Engineer: The target is a VTC domain-containing protein from an Actinomycetes bacterium: MSFRIEQKLQVVQSQMPVILDWIFSNGAVPLYPRRRINSIYFDTSSLHMYHDSNEGSLPRKKVRIRCYGECNHDSGDHFLETKISSVEGRYKTVEKCRDANRTRRLGAIDLQYGDIRPVLEVSYLREYFQVKDVRLTIDTNITYRSSEPLRVGRFVVPDENIAVEVKAPNETSLDYLGNEFPFPRIRFSKYARAIEALSIQILARNG

The starting design is a 78-residue minibinder: MDEKAERRMMSLIYYVRYVVDKVDRDGDVEKYADELEEAGRLFAKIKDPAERRRVGERIAEEFPDHPFLIDYLYGGDD

Here is the predicted structure of the unmutated complex.
């Protein structure tokens, strides 16, 4: 089943009981065991990917290495994920990362952006639900951590907002969810929020 | 337990887990007292004694390492 409709929603923590009541009252069924998702985001030294995303430039990319499970887990698989937005559409590629530790230390070369290096890590707990024909994920316990070696400390900065993602097939109308779902549809980027929450000052140096 | 009661239990279990995850992250129960009291209020809305007992037992089974939950679930509005 392919999903043509994707929406991201930001929910404040005080509304967590409301969203849980809503999904379970509508017959939500857990799809997969919940898991921790850890993503290391890459960008240029001047944050060109971040700026392109804010400006809506095309083509643009997000690049991250993702793994699942607990911190300090080094036996699990790592996946290089590239999310591309272009005039032709939006695409996501996922491939197993053969040498994640090397890429984390040395960075990579991107054909569009040139030299890219780790900027930050995002970690969160993801819950997976089926609600009727819609797949819904709830991300909680979101934390941000800088990867920059020049930054003092390894501050873990929590984001108390809850991220909800809704994916629907062609034959499913989101008007049903929109009319019944009481939360505003706010664009939410964990990478952008992490840059802001960590007060990463690359923007001040380069722009 | 009927289908609606099961759905109420699942909603509360997931909310308690969400709050407990934050307590464990920060190592600080008092920081999340308001959220824990909200869980207590949701628990108190369960009027059927058999349902309340089953939900309470399920919470104890799901969170055996968090004994402070008893104070918030039963000490609030019971």
């Amino acid at each position: 089943m392919s999903f043509r409709i994707e929406q991201k929603l930001q929910v404040v923590q005080s509304q967590m009981p409301v969203i849980l009541d809503w999904i379970f009252s509508n017959g939500a069924v857990p799809l997969y065991p919940r898991r921790r998702i850890n993503s290391i985001y890459f960008d240029t030294s001047s944050l060109h990917m971040y700026h392109d995303s804010n400006e809506g430039s095309l083509p643009r990319k997000k690049v991250r290495i993702r793994c699942y499970g607990e911190c300090n887990h080094d036996s699990g698989d790592h996946f290089l994920e590239t999310k591309i937005s272009s005039v032709e559409g939006r695409y996501k590629t996922v491939e197993k990362c053969r040498d994640a530790n090397r890429t984390r230390r040395l960075g990579a070369i991107d054909l569009q952006y040139g030299d890219i290096r780790p900027v930050l890590e995002v970690s969160y707990l993801r819950e997976y639900f089926q609600v009727k024909d819609v797949r819904l994920t709830i991300d909680t316990n979101i934390t941000y951590r800088s990867s920059e070696p020049l930054r003092v400390g390894r501050f873990v900065v929590p984001d108390e907002n809850i991220a909800v993602e809704v994916k629907a097939p062609n034959e499913t109308s989101l008007d049903y969810l929109g009319n019944e779902f009481p939360f505003p549809r706010i664009r939410f980027s964990k990478y952008a929020r992490a840059i802001e929450a960590l007060s990463i000052q690359i923007l001040a140096r380069n722009g | 337990m009927d289908e609606k009661a099961e759905r109420r239990m699942m909603s509360l279990i997931y909310y308690v887990r969400y709050v407990v995850d934050k307590v464990d992250r920060d190592g600080d129960v008092e920081k999340y007292a308001d959220e824990l009291e909200e869980a207590g209020r949701l628990f108190a809305k369960i009027k059927d004694p058999a349902e309340r007992r089953r939900v309470g037992e399920r919470i104890a089974e799901e969170f055996p390492d968090h004994p402070f939950l008893i104070d918030y679930l039963y000490g609030g509005d019971d």

Where do they meet?

Analyst: The binder's first helix covers a hydrophobic patch that includes target Met16, Leu20, Phe24 and Ile162. Beside it, binder Arg17 pairs with target Glu127, binder Asp21 with target Arg34, and binder Lys22 and Arg25 with target Glu160. Every structure and binding outcome here is computed, not measured.

Engineer: What does Tyr18Ile do in that first helix?

Analyst: It is predicted to impair binding severely. Binder Tyr18 rests against target Met16, Thr140 and Ile162, whereas the mutant cannot be placed reliably. Isoleucine is hydrophobic, but probably too short and too branched near the backbone to replace the ring.

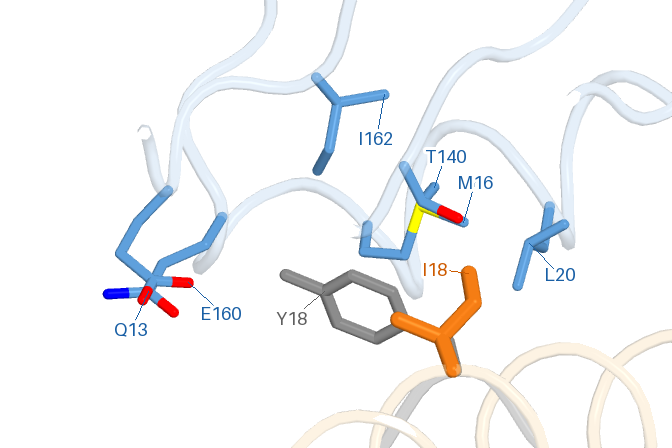
Tyr18Ile laid onto the earlier pose, with the old side chain gray, the new one orange, and target residues including Met16, Thr140 and Ile162 blue. Only one of the repeated predictions is pictured each time, with dashes for its possible hydrogen bonds; the description keeps to bonds found in a majority of the models.

Engineer: And Tyr15Ser, one helical turn earlier?

Analyst: Predicted binding is impaired. Binder Tyr15 covers target Met16, Pro17 and Leu20, while serine finds no lasting partner and the binder sits differently. A small polar group presumably cannot cover that nonpolar surface.

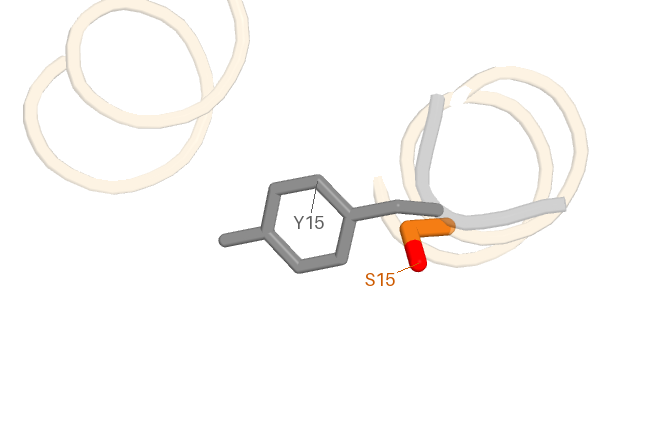
Tyr15Ser, with the old binder laid onto the new pose.

Engineer: What about Ser11Ala, another turn back?

Analyst: This change is predicted to improve binding, and the mutant becomes the current lead. Serine hydrogen-bonds to the backbone of target Asp21 and touches target Phe24. Alanine gives up the bond but touches both Leu20 and Phe24 on the target. Its methyl group likely suits these greasy neighbours better, and alanine also favors a helix.

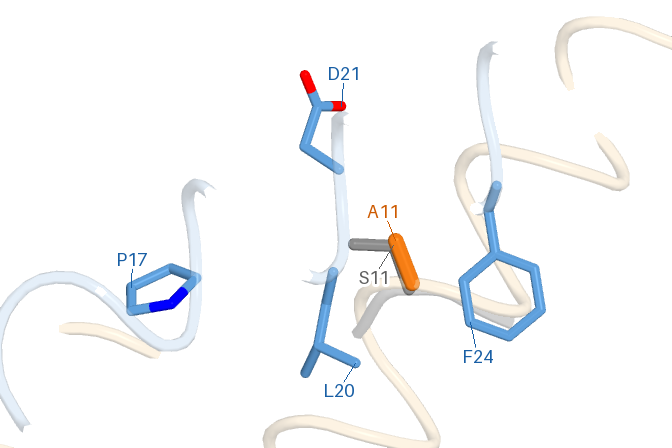
Ser11Ala beside target Pro17, Leu20, Asp21 and Phe24.

Engineer: How does Tyr14Leu fare on that background?

Analyst: It is predicted to impair binding greatly. From the middle of the helix, binder Tyr14 spans target Leu20, Phe24, Glu127 and Phe129. Leucine holds none of them, and the pose shifts, suggesting that this position needs a broad, flat ring.

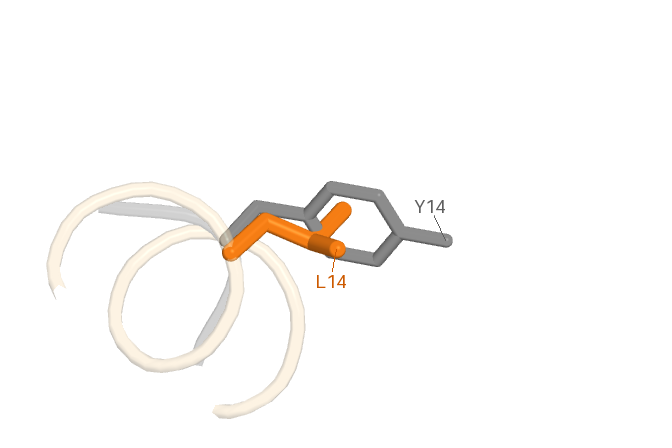
Tyr14Leu, with the old binder superposed on the new pose.

Engineer: What happens with Asp2Ser, in the binder's opening loop?

Analyst: Predicted binding is essentially unchanged, so the current lead keeps aspartate. Neither residue engages the target steadily. Elsewhere, binder Asp21 gains a backbone hydrogen bond to target Asn141, without evident benefit.

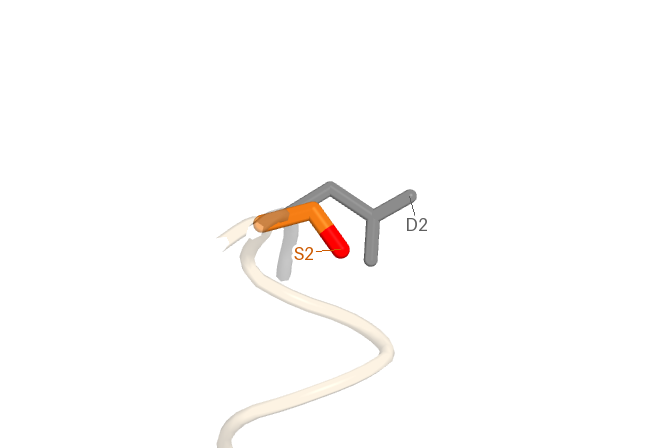
Close-up of Asp2Ser in the binder.

Engineer: And Tyr18Leu?

Analyst: The prediction is sharply impaired binding. The ring's packing against target Met16, Thr140 and Ile162 gives way to no dependable pose. Leucine suits helices better than isoleucine, so side-chain shape looks like the shared problem.

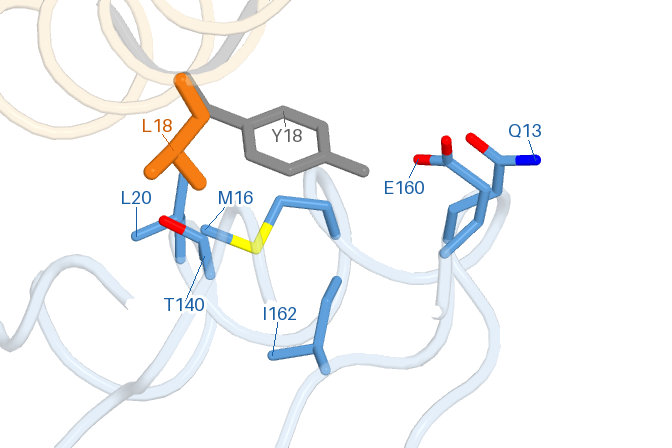
Tyr18Leu laid onto the earlier pose, near target Met16, Thr140 and Ile162.

Engineer: What does Tyr18His do?

Analyst: It too is predicted to impair binding heavily. The binder adopts another pose, and histidine keeps none of tyrosine's contacts. Although aromatic, its ring may be too small and polar for this patch.

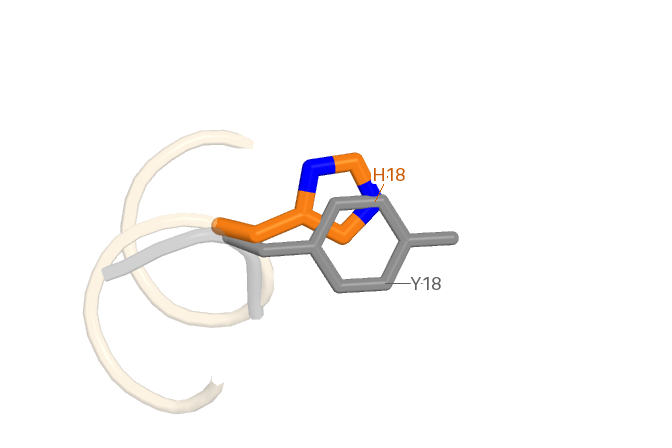
Tyr18His, with the old binder laid onto the new pose.

Engineer: How about Ala11Gly?

Analyst: Binding is expected to be much impaired. Alanine's contacts with target Leu20 and Phe24 disappear, and the binder repositions. Glycine removes the methyl group and makes the backbone more flexible, and either could contribute.

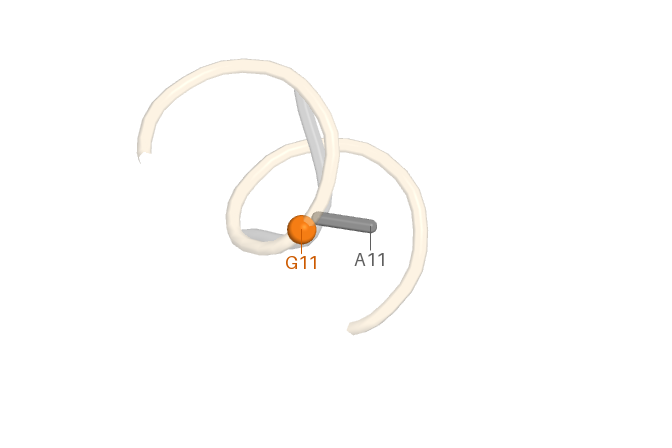
Ala11Gly, with the old binder superposed on the new pose.

Engineer: What comes of Arg7Asn, Tyr18Phe and Glu38Met together?

Analyst: They are predicted to improve binding, and all three enter the current lead. Early in the first helix, binder Arg7 touches target Phe24 and Ser25 and hydrogen-bonds to the latter's backbone. Asparagine instead bonds to the backbone of target Phe24 while still resting against it. Binder Phe18 keeps tyrosine's packing partners, so the hydroxyl appears dispensable. In the second helix, position 38 only grazes target Pro17 before and after.

Elsewhere, binder Asp21 gains a backbone hydrogen bond to target Asn141, while binder Arg25 loses its bond to that residue. Binder Ala11 loses touch with target Phe24, and binder Asp26 comes near the like-charged target Glu160. No single change can be credited with the net gain.

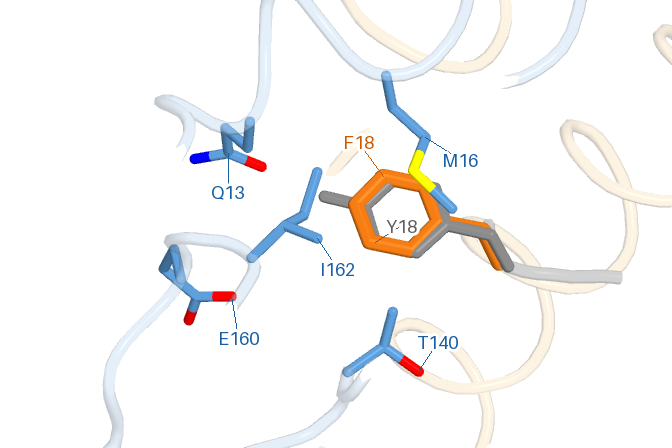
Tyr18Phe among target Gln13, Met16, Thr140, Glu160 and Ile162.

Engineer: And Gly75Ala, in the loop near the binder's C terminus?

Analyst: Predicted binding improves, so this change is carried forward. Neither glycine nor alanine has a stable contact with the target, which leaves the gain unexplained by the interface.

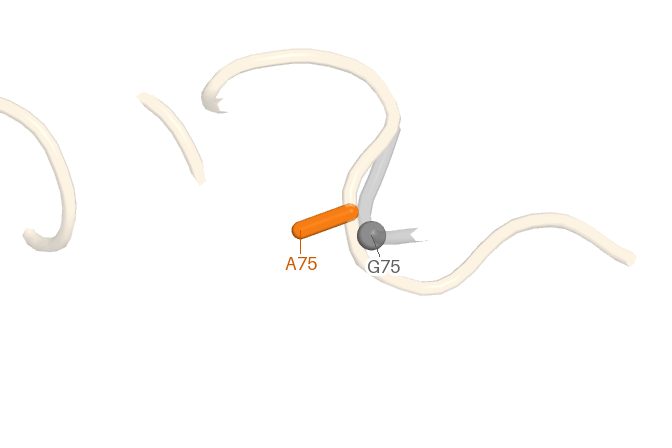
Close-up of Gly75Ala in the binder.

Engineer: What does Asn7Phe do?

Analyst: It is predicted to impair binding drastically. Phenylalanine's side chain cannot replace asparagine's hydrogen bond to the backbone of target Phe24, and no trustworthy pose emerges. Since the long arginine is accommodated here, lost polarity or the rigid ring seems a likelier cause than size alone.

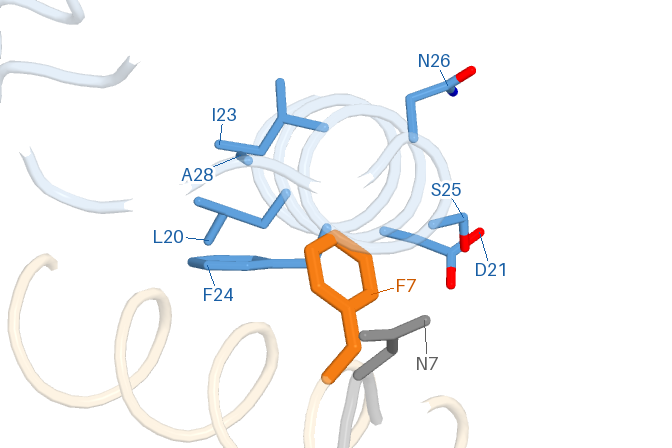
Asn7Phe laid onto the earlier pose, near target Asp21, Phe24 and Ser25.

Engineer: How does Phe18Asn compare with the current lead?

Analyst: Its modelled binding is strongly impaired. Asparagine still touches target Met16 and adds a hydrogen bond to target Gln13, but lets go of target Thr140 and Ile162. Binder Lys22 also settles against target Glu160. These additions apparently cannot repay the lost hydrophobic packing.

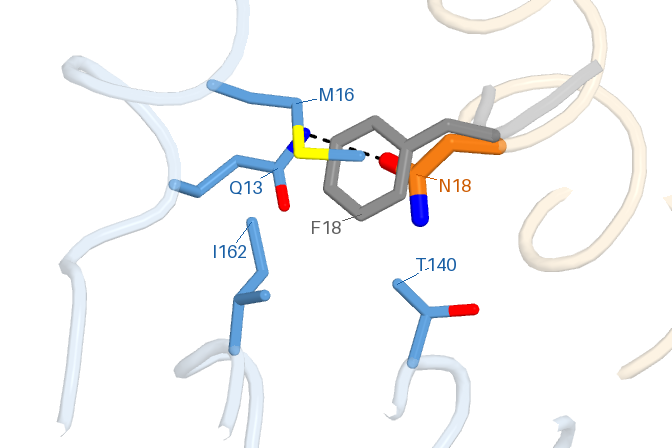
Phe18Asn beside target Gln13, Met16, Thr140 and Ile162.

Engineer: What about Ala11Pro, Val20Thr and Asp21Gly, all in the first helix?

Analyst: Together they are predicted to impair binding severely. Proline touches target Asp21 and Phe24 as well as alanine's partner, Leu20, but may distort the helix. Binder position 20 stays out of steady contact. Glycine merely brushes target Asn141, giving up aspartate's backbone bond there, its salt bridge to target Arg34 and its packing against target Leu125.

Binder Asn7 also loses target Phe24, and binder Arg17 stops packing against target Arg34, although binder Met38 now leans on target Pro17. The blame cannot be assigned to one change.

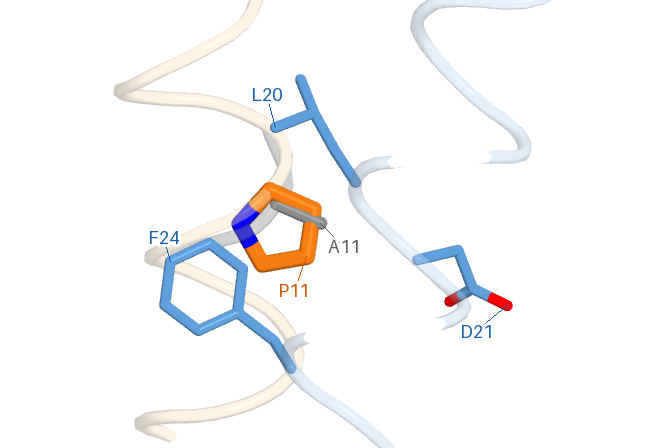
Ala11Pro beside target Leu20, Asp21 and Phe24.

Engineer: And Phe18Met?

Analyst: That change is predicted to impair binding, though less than asparagine does. Methionine keeps target Met16 and Thr140 and trades target Ile162 for Leu20 and Ile138. Binder Tyr15 exchanges target Leu20 for Gln13, and binder Arg25 regains target Asn141. A flexible hydrophobic chain seems only a partial substitute for the ring.

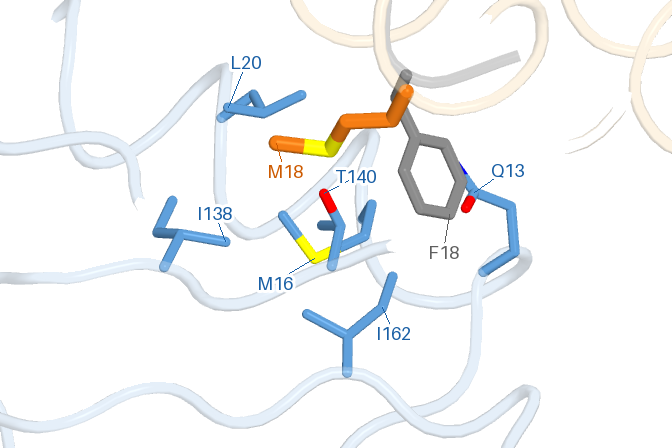
Phe18Met among target Met16, Leu20, Ile138, Thr140 and Ile162.

Engineer: What happens with Asn7Ser?

Analyst: Predicted binding holds about level, and asparagine stays. Serine likewise touches target Phe24 and hydrogen-bonds to its backbone, supporting the idea that this position favors a hydrogen-bond donor.

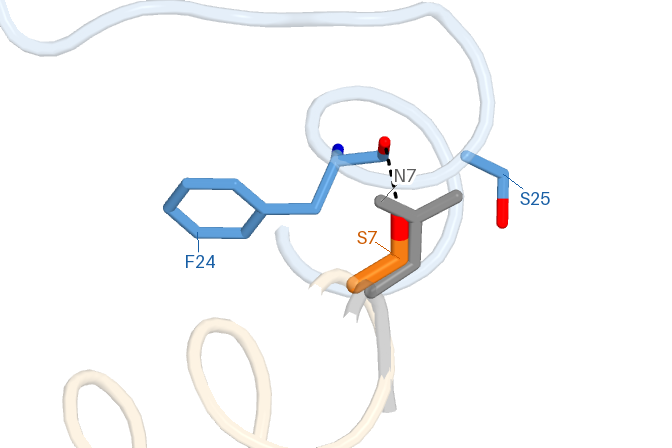
Asn7Ser beside target Phe24 and Ser25.

Engineer: And Tyr14Phe?

Analyst: It makes little difference to predicted binding, so the current lead retains tyrosine. Phenylalanine preserves the contacts with target Leu20, Phe24, Glu127 and Phe129 and adds target Pro30. Set beside the leucine mutant, this suggests that the ring matters far more than its hydroxyl.

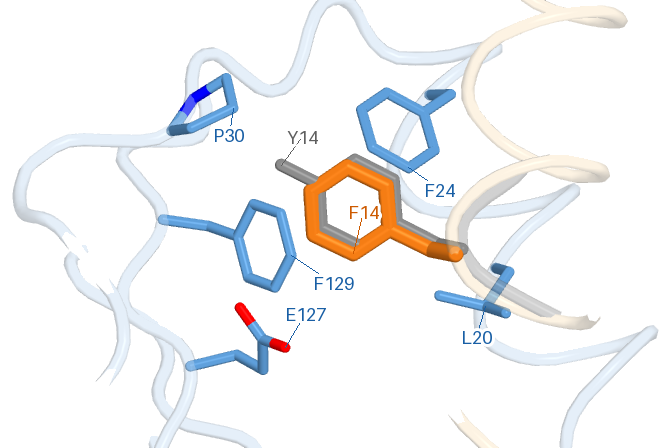
Tyr14Phe among target Leu20, Phe24, Pro30, Glu127 and Phe129.

Engineer: Which design is best overall?

Analyst: The one carrying Arg7Asn, Ser11Ala, Tyr18Phe, Glu38Met and Gly75Ala. Its predicted binding is greatly improved over the start, and its interface is modelled with confidence. Its sequence is: MDEKAENRMMALIYYVRFVVDKVDRDGDVEKYADELEMAGRLFAKIKDPAERRRVGERIAEEFPDHPFLIDYLYAGDD

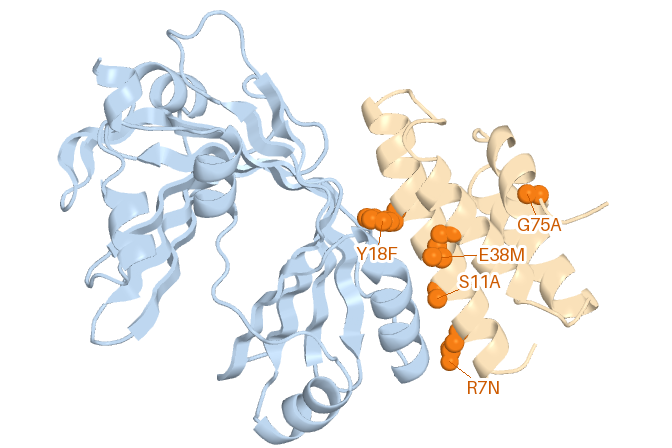
The final complex, with the target pale blue, the binder pale orange, and side chains that differ from the start as orange spheres.

Engineer: So what does this target want from a binder?

Analyst: The predictions favor a helix with aromatic rings at binder positions 14, 15 and 18, covering the patch around target Met16, Leu20, Phe24 and Ile162. Tyrosine or phenylalanine serves at 14 and 18, and tyrosine is preferred to serine at 15. They also favor alanine at 11 and a hydrogen-bond donor such as asparagine or serine at 7. Alanine at 75 helps for unclear reasons. Binder Arg17, Asp21, Lys22 and Arg25 supply flanking salt bridges, though none is tested alone.

The predictions argue against aliphatic or smaller polar residues at 18, leucine at 14, phenylalanine at 7 and glycine at 11. More tentatively, they discourage proline or glycine elsewhere along the binding helix, including proline at 11.